Target, a DUF4375 domain-containing protein from Lentzea guizhouensis: MTYASRMGERRTWRDVDGERVEGTWRHVFVSDGQAWCLVDLFVYADGMVDCWGLMTFDELTQRFASGRMTTSPPQGARGSADVLMEWTFDEPQSWLSTEGLLGELRDAIEELNGRPTSTQRCLAAVEVFRRNQTEDNRAVLRAAYQAIPEHLRIRALEDADTRDWPLAVLAAGPGNRFEFHGVERVVTEEMHAAELRYFDEREEWLNRSRRDERSPAR

Starting minibinder: MSKKNGLLLMAQLFDKIDDEESIKLVEKTLAKLLSIFLGIDIDSDDVEVKLEDDELEIYIYPDDDDDDDGYEVTVEKDGDDVKITIEKVD

Predicted complex (target, then binder):
């Protein structure tokens, strides 16, 4: 079992009719009409969001769509935090998109409820595909891979050298094109076979690591 | 490394940073900015702001990544304004 998620270190709660509803937080920019205010965005296990007021997740998405919230203030925009900090964005480049943040919040809600995240669902889909390599199972894997927020895909396998290459190759399948970090590729049968072997080796490595952790150090 | 691999974050601080509470506020704010712009899990403990000999120095210590990627922070004063540039380094 994986214990340390990125979200698990940030815990809060609110009271709903005497019941504790668990939550976590992220950060976002909210417009007050003159500046982009850097604020906390609280998300809870019941799917509610608190960011300058309690709202539903659908209302949150509407605030992004209307331009009242963003992860990416434009060049020249003013930013603020608390009464003492004001600045101007010169050449802001955000690697976190609105869709990426919304995906993180959905994963946070699942995690708060003890349900699998997008990454965990993708890893489960790859195991199903490895054991029964049909195109239906590949399509499930592909959808699960694409559901991982884009900025989180790199770390889905917890392998800094390989990143998410094995997932991208298996999701695309032999003879098909895919784009990997800006470079268009075509999956060969050899590439596909190599990435199936990657998951065999990863499974063996994970099994040895669990056994070694149970053994006293020598 | 090129600017295409880095996040360029420019902030202009209007208040002068001159005490411990101001430094902690800047560290907290930068951590929030970085968590958004870099899409990574950073808090104020991962950001250090120092005022040495009227020079503002900023250091970022993300501890959740085993690869060689790092971040270089450049701080340039222009009168009472501060320009902060952040680049990812391979």
């Amino acid at each position: 079992m994986t214990y340390a998620s990125r979200m698990g270190e940030r815990r809060t709660w609110r009271d709903v009719d005497g019941e504790r509803v668990e939550g976590t937080w992220r950060h976002v920019f909210v417009s007050d009409g003159q500046a982009w205010c850097l604020v906390d965005l609280f998300v809870y296990a019941d799917g509610m969001v608190d960011c300058w007021g309690l709202m539903t997740f659908d209302e949150l998405t509407q605030r992004f769509a209307s331009g009242r919230m963003t992860t990416s203030p434009p060049q020249g925009a003013r930013g603020s935090a608390d009464v003492l900090m004001e600045w101007t964005f010169d050449e802001p480049q955000s690697w976190l998109s609105t869709e990426g943040l919304l995906g993180e919040l959905r994963d946070a809600i699942e995690e708060l409820n003890g349900r699998p995240t997008s990454t965990q669902r993708c890893l489960a889909a790859v195991e199903v595909f490895r054991r029964n390599q049909t195109e239906d199972n590949r399509a499930v894997l592909r959808a699960a891979y694409q559901a991982i927020p884009e900025h989180l895909r790199i770390r889905a396998l917890e392998d800094a050298d390989t990143r998410d290459w094995p997932l991208a190759v298996l999701a695309a399948g032999p003879g098909n094109r895919f784009e990997f970090h800006g470079v268009e590729r075509v999956v060969t049968e050899e590439m596909h076979a190599a990435e199936l072997r990657y998951f065999d080796e990863r499974e063996e490595w994970l099994n040895r690591s669990r056994r070694d952790e149970r053994s006293p150090a020598r | 490394m090129s600017k295409k691999n880095g996040l360029l974050l420019m902030a202009q601080l209007f208040d002068k940073i001159d005490d411990e509470e101001s430094i902690k506020l800047v560290e907290k704010t930068l951590a929030k900015l970085l968590s958004i712009f870099l899409g990574i899990d950073i808090d104020s403990d991962d950001v250090e702001v120092k005022l040495e000999d009227d020079e503002l120095e900023i250091y970022i210590y993300p501890d959740d990544d085993d690869d060689d990627d790092g971040y270089e922070v450049t701080v340039e004063k222009d009168g009472d304004d501060v320009k902060i540039t952040i680049e990812k380094v391979d």

The site centers on target strands bearing Phe29, Leu38, Met85, Trp87 and Phe89, flanked by charged Asp40 and Asp90. The binder's second helix lies against them. Every structure and binding outcome here is a computational prediction, never a measurement.

Each step modifies the baseline, the best design so far. Substituted residues are the binder's, and their contact partners are the target's.

## Step 1

Problem: In the first strand, Leu8 has no steady contact and Met10 grazes Trp87. Would isoleucine in place of Leu8 and arginine in place of Met10 disrupt binding?

Solution: No, predicted binding looks undisturbed, and the baseline stays. Ile8 and Arg10 gain backbone hydrogen bonds to Asp90 and Thr88, without evident benefit.

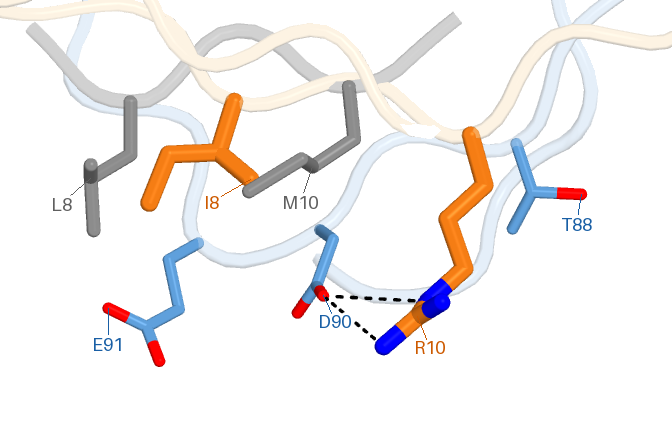
Ile8 and Arg10 (orange; old side chains gray) with target Thr88, Asp90 and Glu91 (blue). In every panel, a dashed line is a polar contact in that particular model; some don't hold up in repeat predictions, and the text doesn't count them.

## Step 2

Problem: A variant has isoleucine in place of Ala11, glutamine of Asp15, glutamate of Lys32 and histidine of Phe37. Ala11 and Asp15 contribute little contact, Lys32 salt-bridges Asp40, and Phe37 nestles against Phe29, Pro73 and Phe89. Is it a weaker or stronger partner?

Solution: Far weaker, the prediction says, with no reliable placement. Charge reversal beside Asp40 and a more polar ring among hydrophobic residues are both plausible causes.

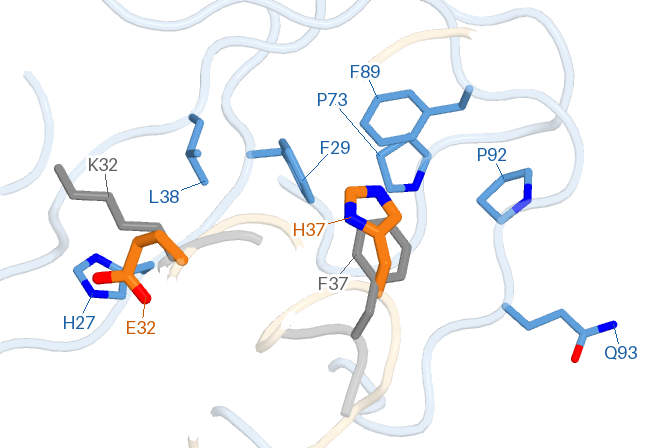
His37 and Glu32 overlaid on the earlier complex, with target His27, Phe29 and Phe89.

## Step 3

Problem: Take lysine in place of Leu7, glutamate of Leu8, serine of Asp65 and arginine of Lys88. Only Lys88 has a steady partner, Trp95. Keep or toss?

Solution: Toss; predicted binding worsens. Arg88 retains Trp95 but may repel nearby Arg155, and binder Lys83 loses its salt bridge to Asp90.

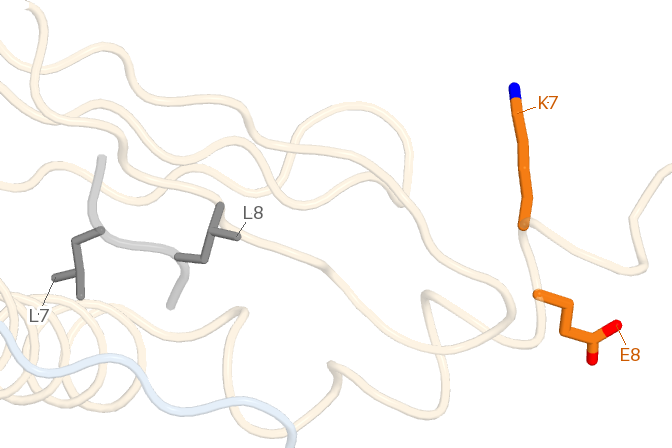
Lys7 and Glu8, with no target residue close enough to draw.

## Step 4

Problem: Leu25, in the second helix, packs against Leu84 and Met85; Met10, Gln12 and Ser22 make little or no contact. What do asparagine in place of Met10, glutamate of Gln12, alanine of Ser22 and lysine of Leu25 do to the complex's strength?

Solution: Nothing notable is predicted, so the baseline stands. The binder shifts and Lys25 only brushes Leu84, but new first-strand hydrogen bonds may compensate.

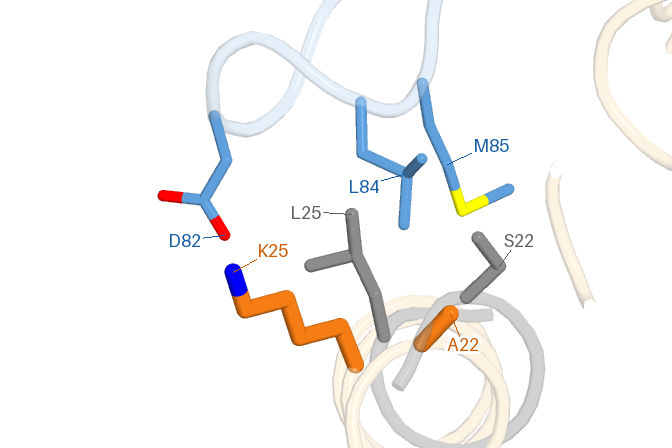
Lys25 and Ala22 with target Asp82, Leu84 and Met85.

## Step 5

Problem: Met10 grazes Trp87, and loop residue Ile40 grazes Arg155. Would proline in place of Met10 and lysine in place of Ile40 disrupt binding?

Solution: No, predicted binding improves, making this the baseline. Pro10 merely skims Glu86, and Lys40 approaches like-charged Arg155. Binder Asn5, Gly6 and Leu7 now engage Gln93, Asp90 and Trp87, but similar contacts brought no gain in step 4, leaving the cause uncertain.

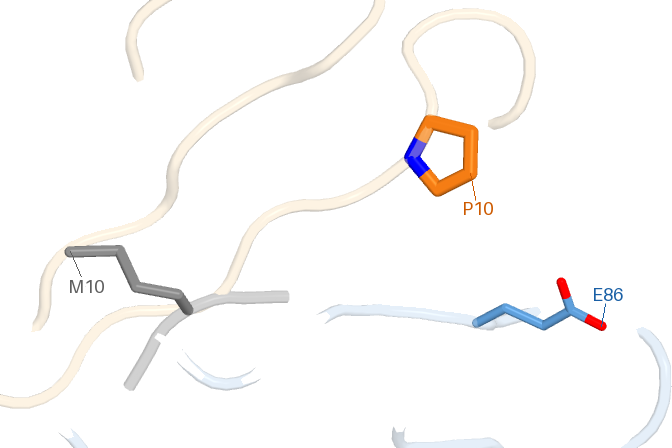
Pro10 with target Glu86.

## Step 6

Problem: Leu8 now pairs backbones with Thr88, while helical Thr29 touches Met85 and Trp87. With lysine in place of Leu8 and isoleucine in place of Thr29, is the binder weaker or stronger?

Solution: Apparently neither, as modelled, and the baseline stays. Lys8 preserves the backbone bond, which needs no particular side chain, and Ile29 additionally reaches Ala81.

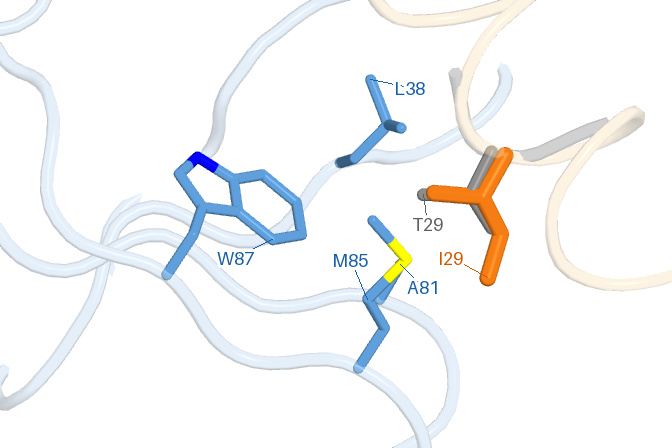
Ile29 with target Ala81, Met85 and Trp87.

## Step 7

Problem: Consider phenylalanine in place of Asn5, lysine of Leu8, isoleucine of Pro10 and tryptophan of Phe37. The originals respectively bond to Gln93, bond to Thr88, skim Glu86 and pack against Phe29 and Phe89. Keep or toss?

Solution: Toss; predicted binding falls sharply, and no dependable complex emerges. Tryptophan may overfill Phe37's niche, though the other substitutions could contribute.

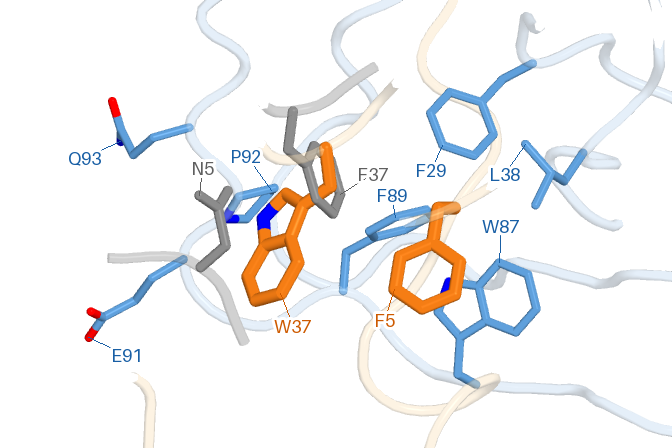
Trp37 and Phe5 overlaid on the earlier complex, with target Phe29, Phe89 and Pro92.

## Step 8

Problem: Helical Ile36 touches His27, Val28, Phe29 and Thr71; Lys88 touches Trp95. What do leucine in place of Ile36 and glutamate in place of Lys88 do to the complex's strength?

Solution: Nothing notable is predicted; the baseline remains. Similarly sized Leu36 retains most of that packing. Glu88 leaves Trp95, suggesting that contact is dispensable.

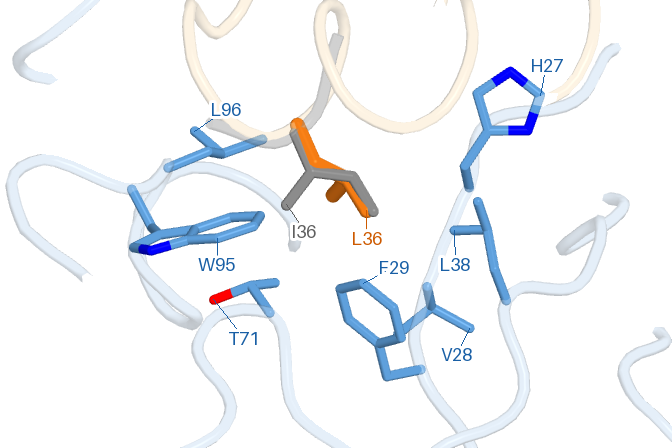
Leu36 with target His27, Phe29, Thr71 and Trp95.

## Step 9

Problem: Lys32 packs against His27 and Leu38 while salt-bridging Asp40; loop residue Asp65 has no steady partner. Would leucine in place of Lys32 and glutamate in place of Asp65 disrupt binding?

Solution: Yes, predicted binding suffers. Leu32 keeps the packing and Glu65 stays unengaged, so the lost salt bridge is the likeliest cause.

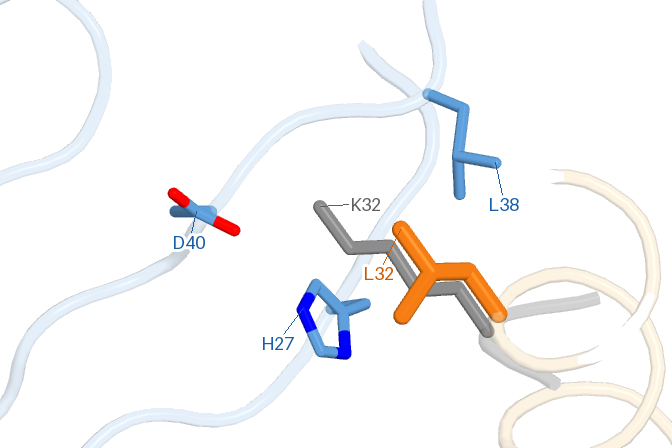
Leu32 with target His27, Leu38 and Asp40.

## Step 10

Problem: Gly6 bonds to Asp90's backbone, Lys32 pairs with Asp40, and Pro10 and Asp67 graze Glu86 and Ala160. With glutamate in place of Gly6, tyrosine of Pro10, serine of Lys32 and valine of Asp67, is the binder weaker or stronger?

Solution: Weaker, it appears from the model. The binder shifts, and Tyr10 gains Trp87. However, Glu6 probably repels Asp90 and Glu91, while Ser32 hydrogen-bonds to His27 but loses Asp40.

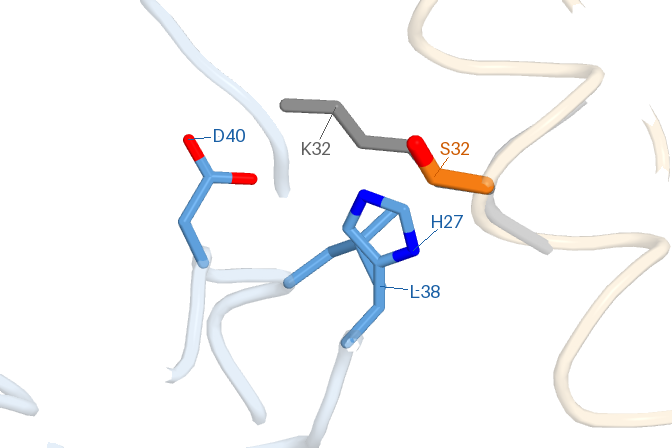
Ser32 with target His27, Leu38 and Asp40.

## Step 11

Problem: Try isoleucine in place of Lys4, glutamine of Asn5, isoleucine of Thr29 and glutamate of Asp41. Lys4 grazes Glu91 and Gln93, Asn5 bonds to Gln93, Thr29 touches Met85 and Trp87, and Asp41 salt-bridges target Arg10. Keep or toss?

Solution: Keep; predicted binding improves, giving a new baseline. Ile4 pairs backbones with Gln93, Gln5 packs against Phe89 and Pro92, Ile29 adds Ala81, and Glu41 retains Arg10. Binder Lys3 now salt-bridges Asp90 and Glu91. Since Ile29 brought no gain in step 6, the reseated first strand may matter more.

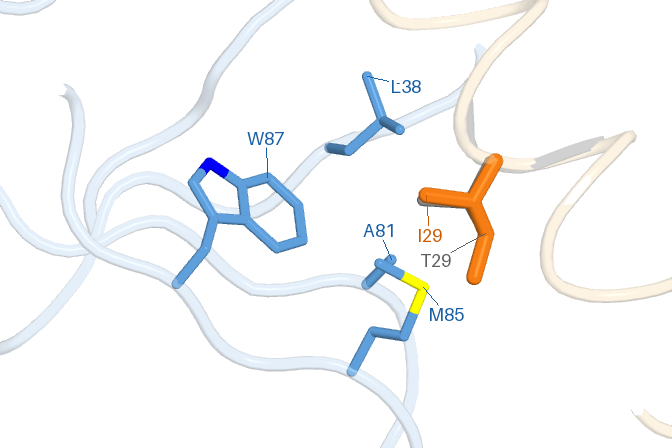
Ile29 with target Ala81, Met85 and Trp87.

## Step 12

Problem: Gly6 bonds to Asp90's backbone; Leu51, in the second strand, has no steady target contact. What do glutamine in place of Gly6 and alanine in place of Leu51 do to the complex's strength?

Solution: They weaken it, by prediction. Gln6 keeps the bond, but binder Lys3 loses its Asp90 salt bridge. Shrinking Leu51 might also loosen the binder's fold.

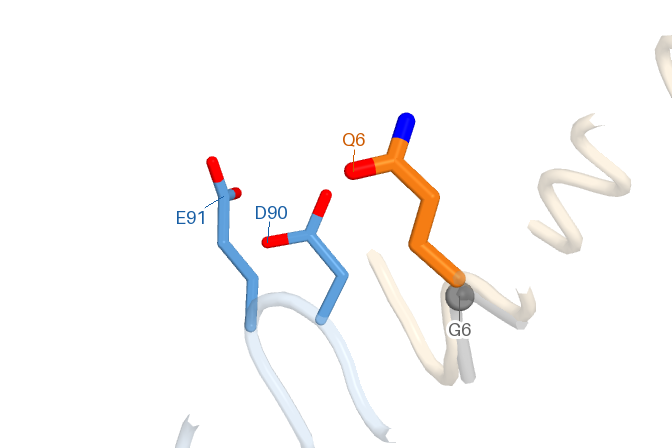
Gln6 with target Asp90 and Glu91.

## Step 13

Problem: Lys3 salt-bridges Asp90 and Glu91, Gln5 touches Phe89 and Pro92, Leu13 touches Met85, and Asp67 now pairs with Arg155. Would asparagine in place of both Lys3 and Gln5, arginine of Leu13 and glutamate of Asp67 disrupt binding?

Solution: Yes, predicted binding declines. Asn5 bonds to Gln93, but those salt bridges and the Met85 contact vanish, and any of these losses could matter.

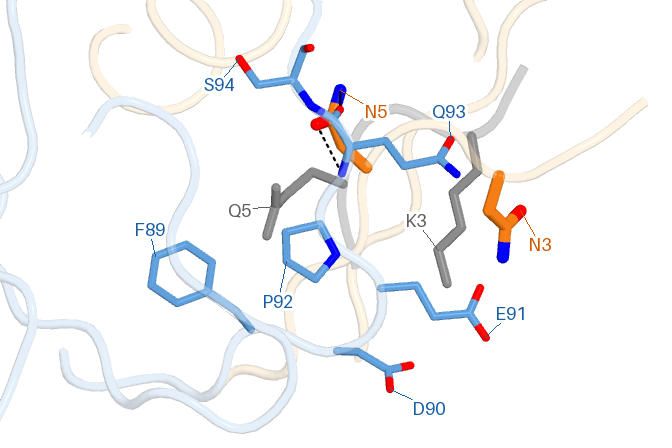
Asn3 and Asn5 with target Asp90, Glu91 and Gln93.

## Step 14

Problem: Lys3 pairs with Asp90 and Glu91, and Ile36 sits against His27, Val28, Phe29 and Thr71. With leucine in place of Lys3 and tyrosine in place of Ile36, is the binder weaker or stronger?

Solution: Much weaker, the model indicates. Leu3 cannot form salt bridges. Tyr36 bonds to Thr71's backbone, but its bulk may displace the helix, as binder Ile29 loses Ala81 and Trp87.

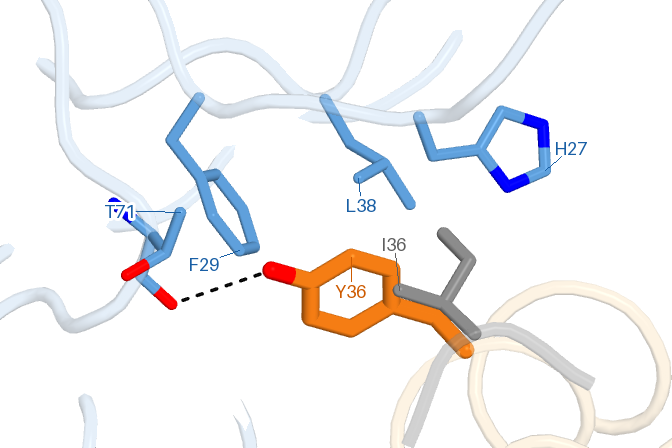
Tyr36 with target His27, Phe29, Leu38 and Thr71.

## Step 15

Problem: Gly6 bonds to Asp90's backbone, and Leu13, in the first helix, touches Met85. Glutamine in place of Gly6 with isoleucine in place of Leu13: keep or toss?

Solution: Either; predicted binding is about level, so the baseline stays. Ile13 adds Leu84, while binder Lys3 again loses its Asp90 salt bridge. This suggests Ala51 hurt in step 12, unless Ile13 compensates here.

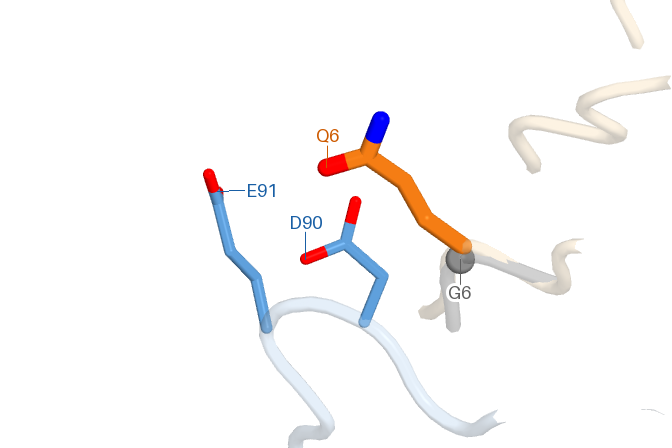
Gln6 with target Asp90 and Glu91.

## Step 16

Problem: Lys32 pairs with Asp40, and its helical neighbor Leu33 packs against Phe29, Leu38 and Trp87. What do serine in place of Lys32 and tyrosine in place of Leu33 do to the complex's strength?

Solution: They are predicted to weaken it. Ser32 again forfeits Asp40. Tyr33 trades Leu38 for Phe89, perhaps crowding out binder Gln5 and Leu7, which both lose Phe89.

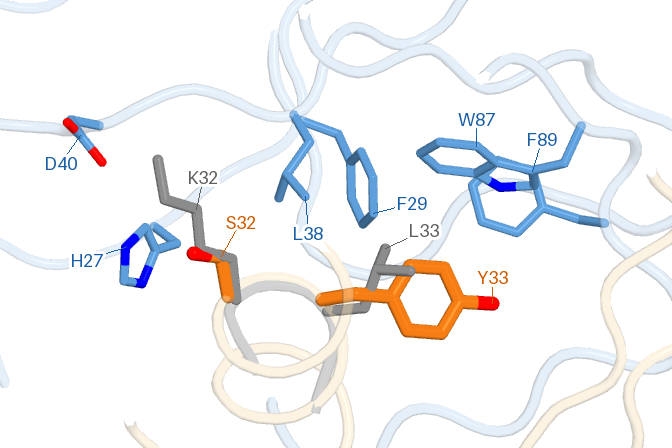
Tyr33 and Ser32 with target Phe29, Asp40, Trp87 and Phe89.

## Step 17

Problem: Leu7 packs against Trp87 and Phe89, Ile29 against Ala81, Met85 and Trp87; Glu41 salt-bridges target Arg10, and Asp66 lacks steady contact. Would glutamate in place of both Leu7 and Asp66, leucine of Ile29 and methionine of Glu41 disrupt binding?

Solution: Yes, severely, according to the prediction. Glu7 abandons the aromatic rings and probably repels Asp90. Leu29 loses Ala81, and Met41 packs widely but gives up the salt bridge.

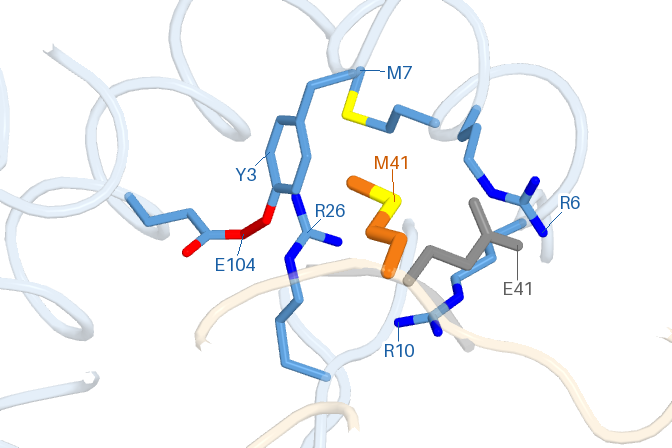
Met41 with target Tyr3, Arg6, Met7, Arg10 and Arg26.

## Step 18

Problem: A variant has valine in place of Ile4, tyrosine of both Leu13 and Leu33, and serine of Gly39. Ile4 bonds to Gln93, Leu13 touches Met85, Leu33 touches Phe29, Leu38 and Trp87, and Gly39 skims Leu96. Is it weaker or stronger?

Solution: Weaker, as computed, despite added packing from Tyr13 and Ser39. Val4 loses the Gln93 bond, and Tyr33 again seems to displace binder Gln5 and Leu7 from Phe89.

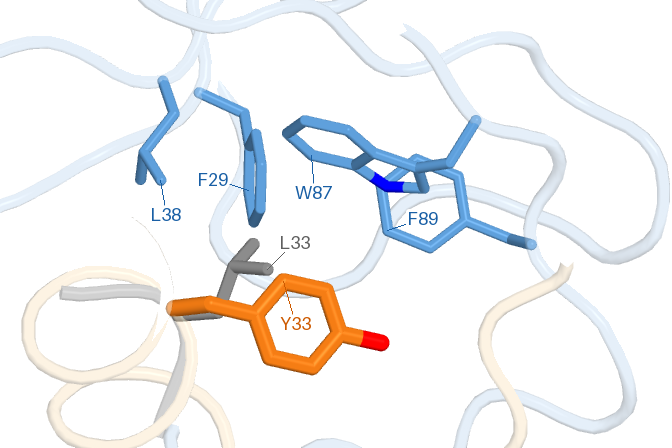
Tyr33 with target Phe29, Leu38, Trp87 and Phe89.

## What the target wants

The best design carries the substitutions from steps 5 and 11: MSKIQGLLLPAQLFDKIDDEESIKLVEKILAKLLSIFLGKEIDSDDVEVKLEDDELEIYIYPDDDDDDDGYEVTVEKDGDDVKITIEKVD

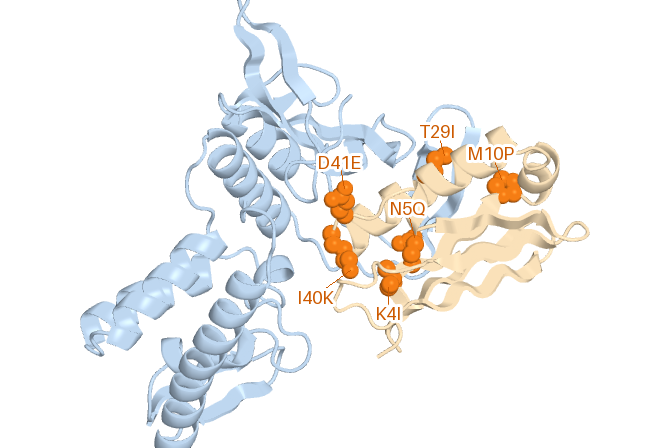
The final complex, target pale blue and binder pale orange, with substituted side chains as orange spheres.

The predictions favor a hydrophobic helix face, with binder Ile29, Leu33, Ile36 and Phe37 covering target Phe29, Met85, Trp87 and Phe89. Leucine appears acceptable at 36. Alongside, the binder's first strand pairs with the backbones of target Thr88, Asp90 and Gln93, and hydrophobic Leu7 meets Trp87 and Phe89.

They also favor complementary charges around this patch: binder Lys32 for target Asp40, Lys3 for Asp90 and Glu91, and an acidic residue at 41 for Arg10.

Predicted binding falls in variants that replace Lys3, Lys32 or Phe37, put tyrosine at 33 or 36, or put glutamate at 6 or 7. These are the changes to avoid, although each came with other substitutions, so individual blame remains an inference.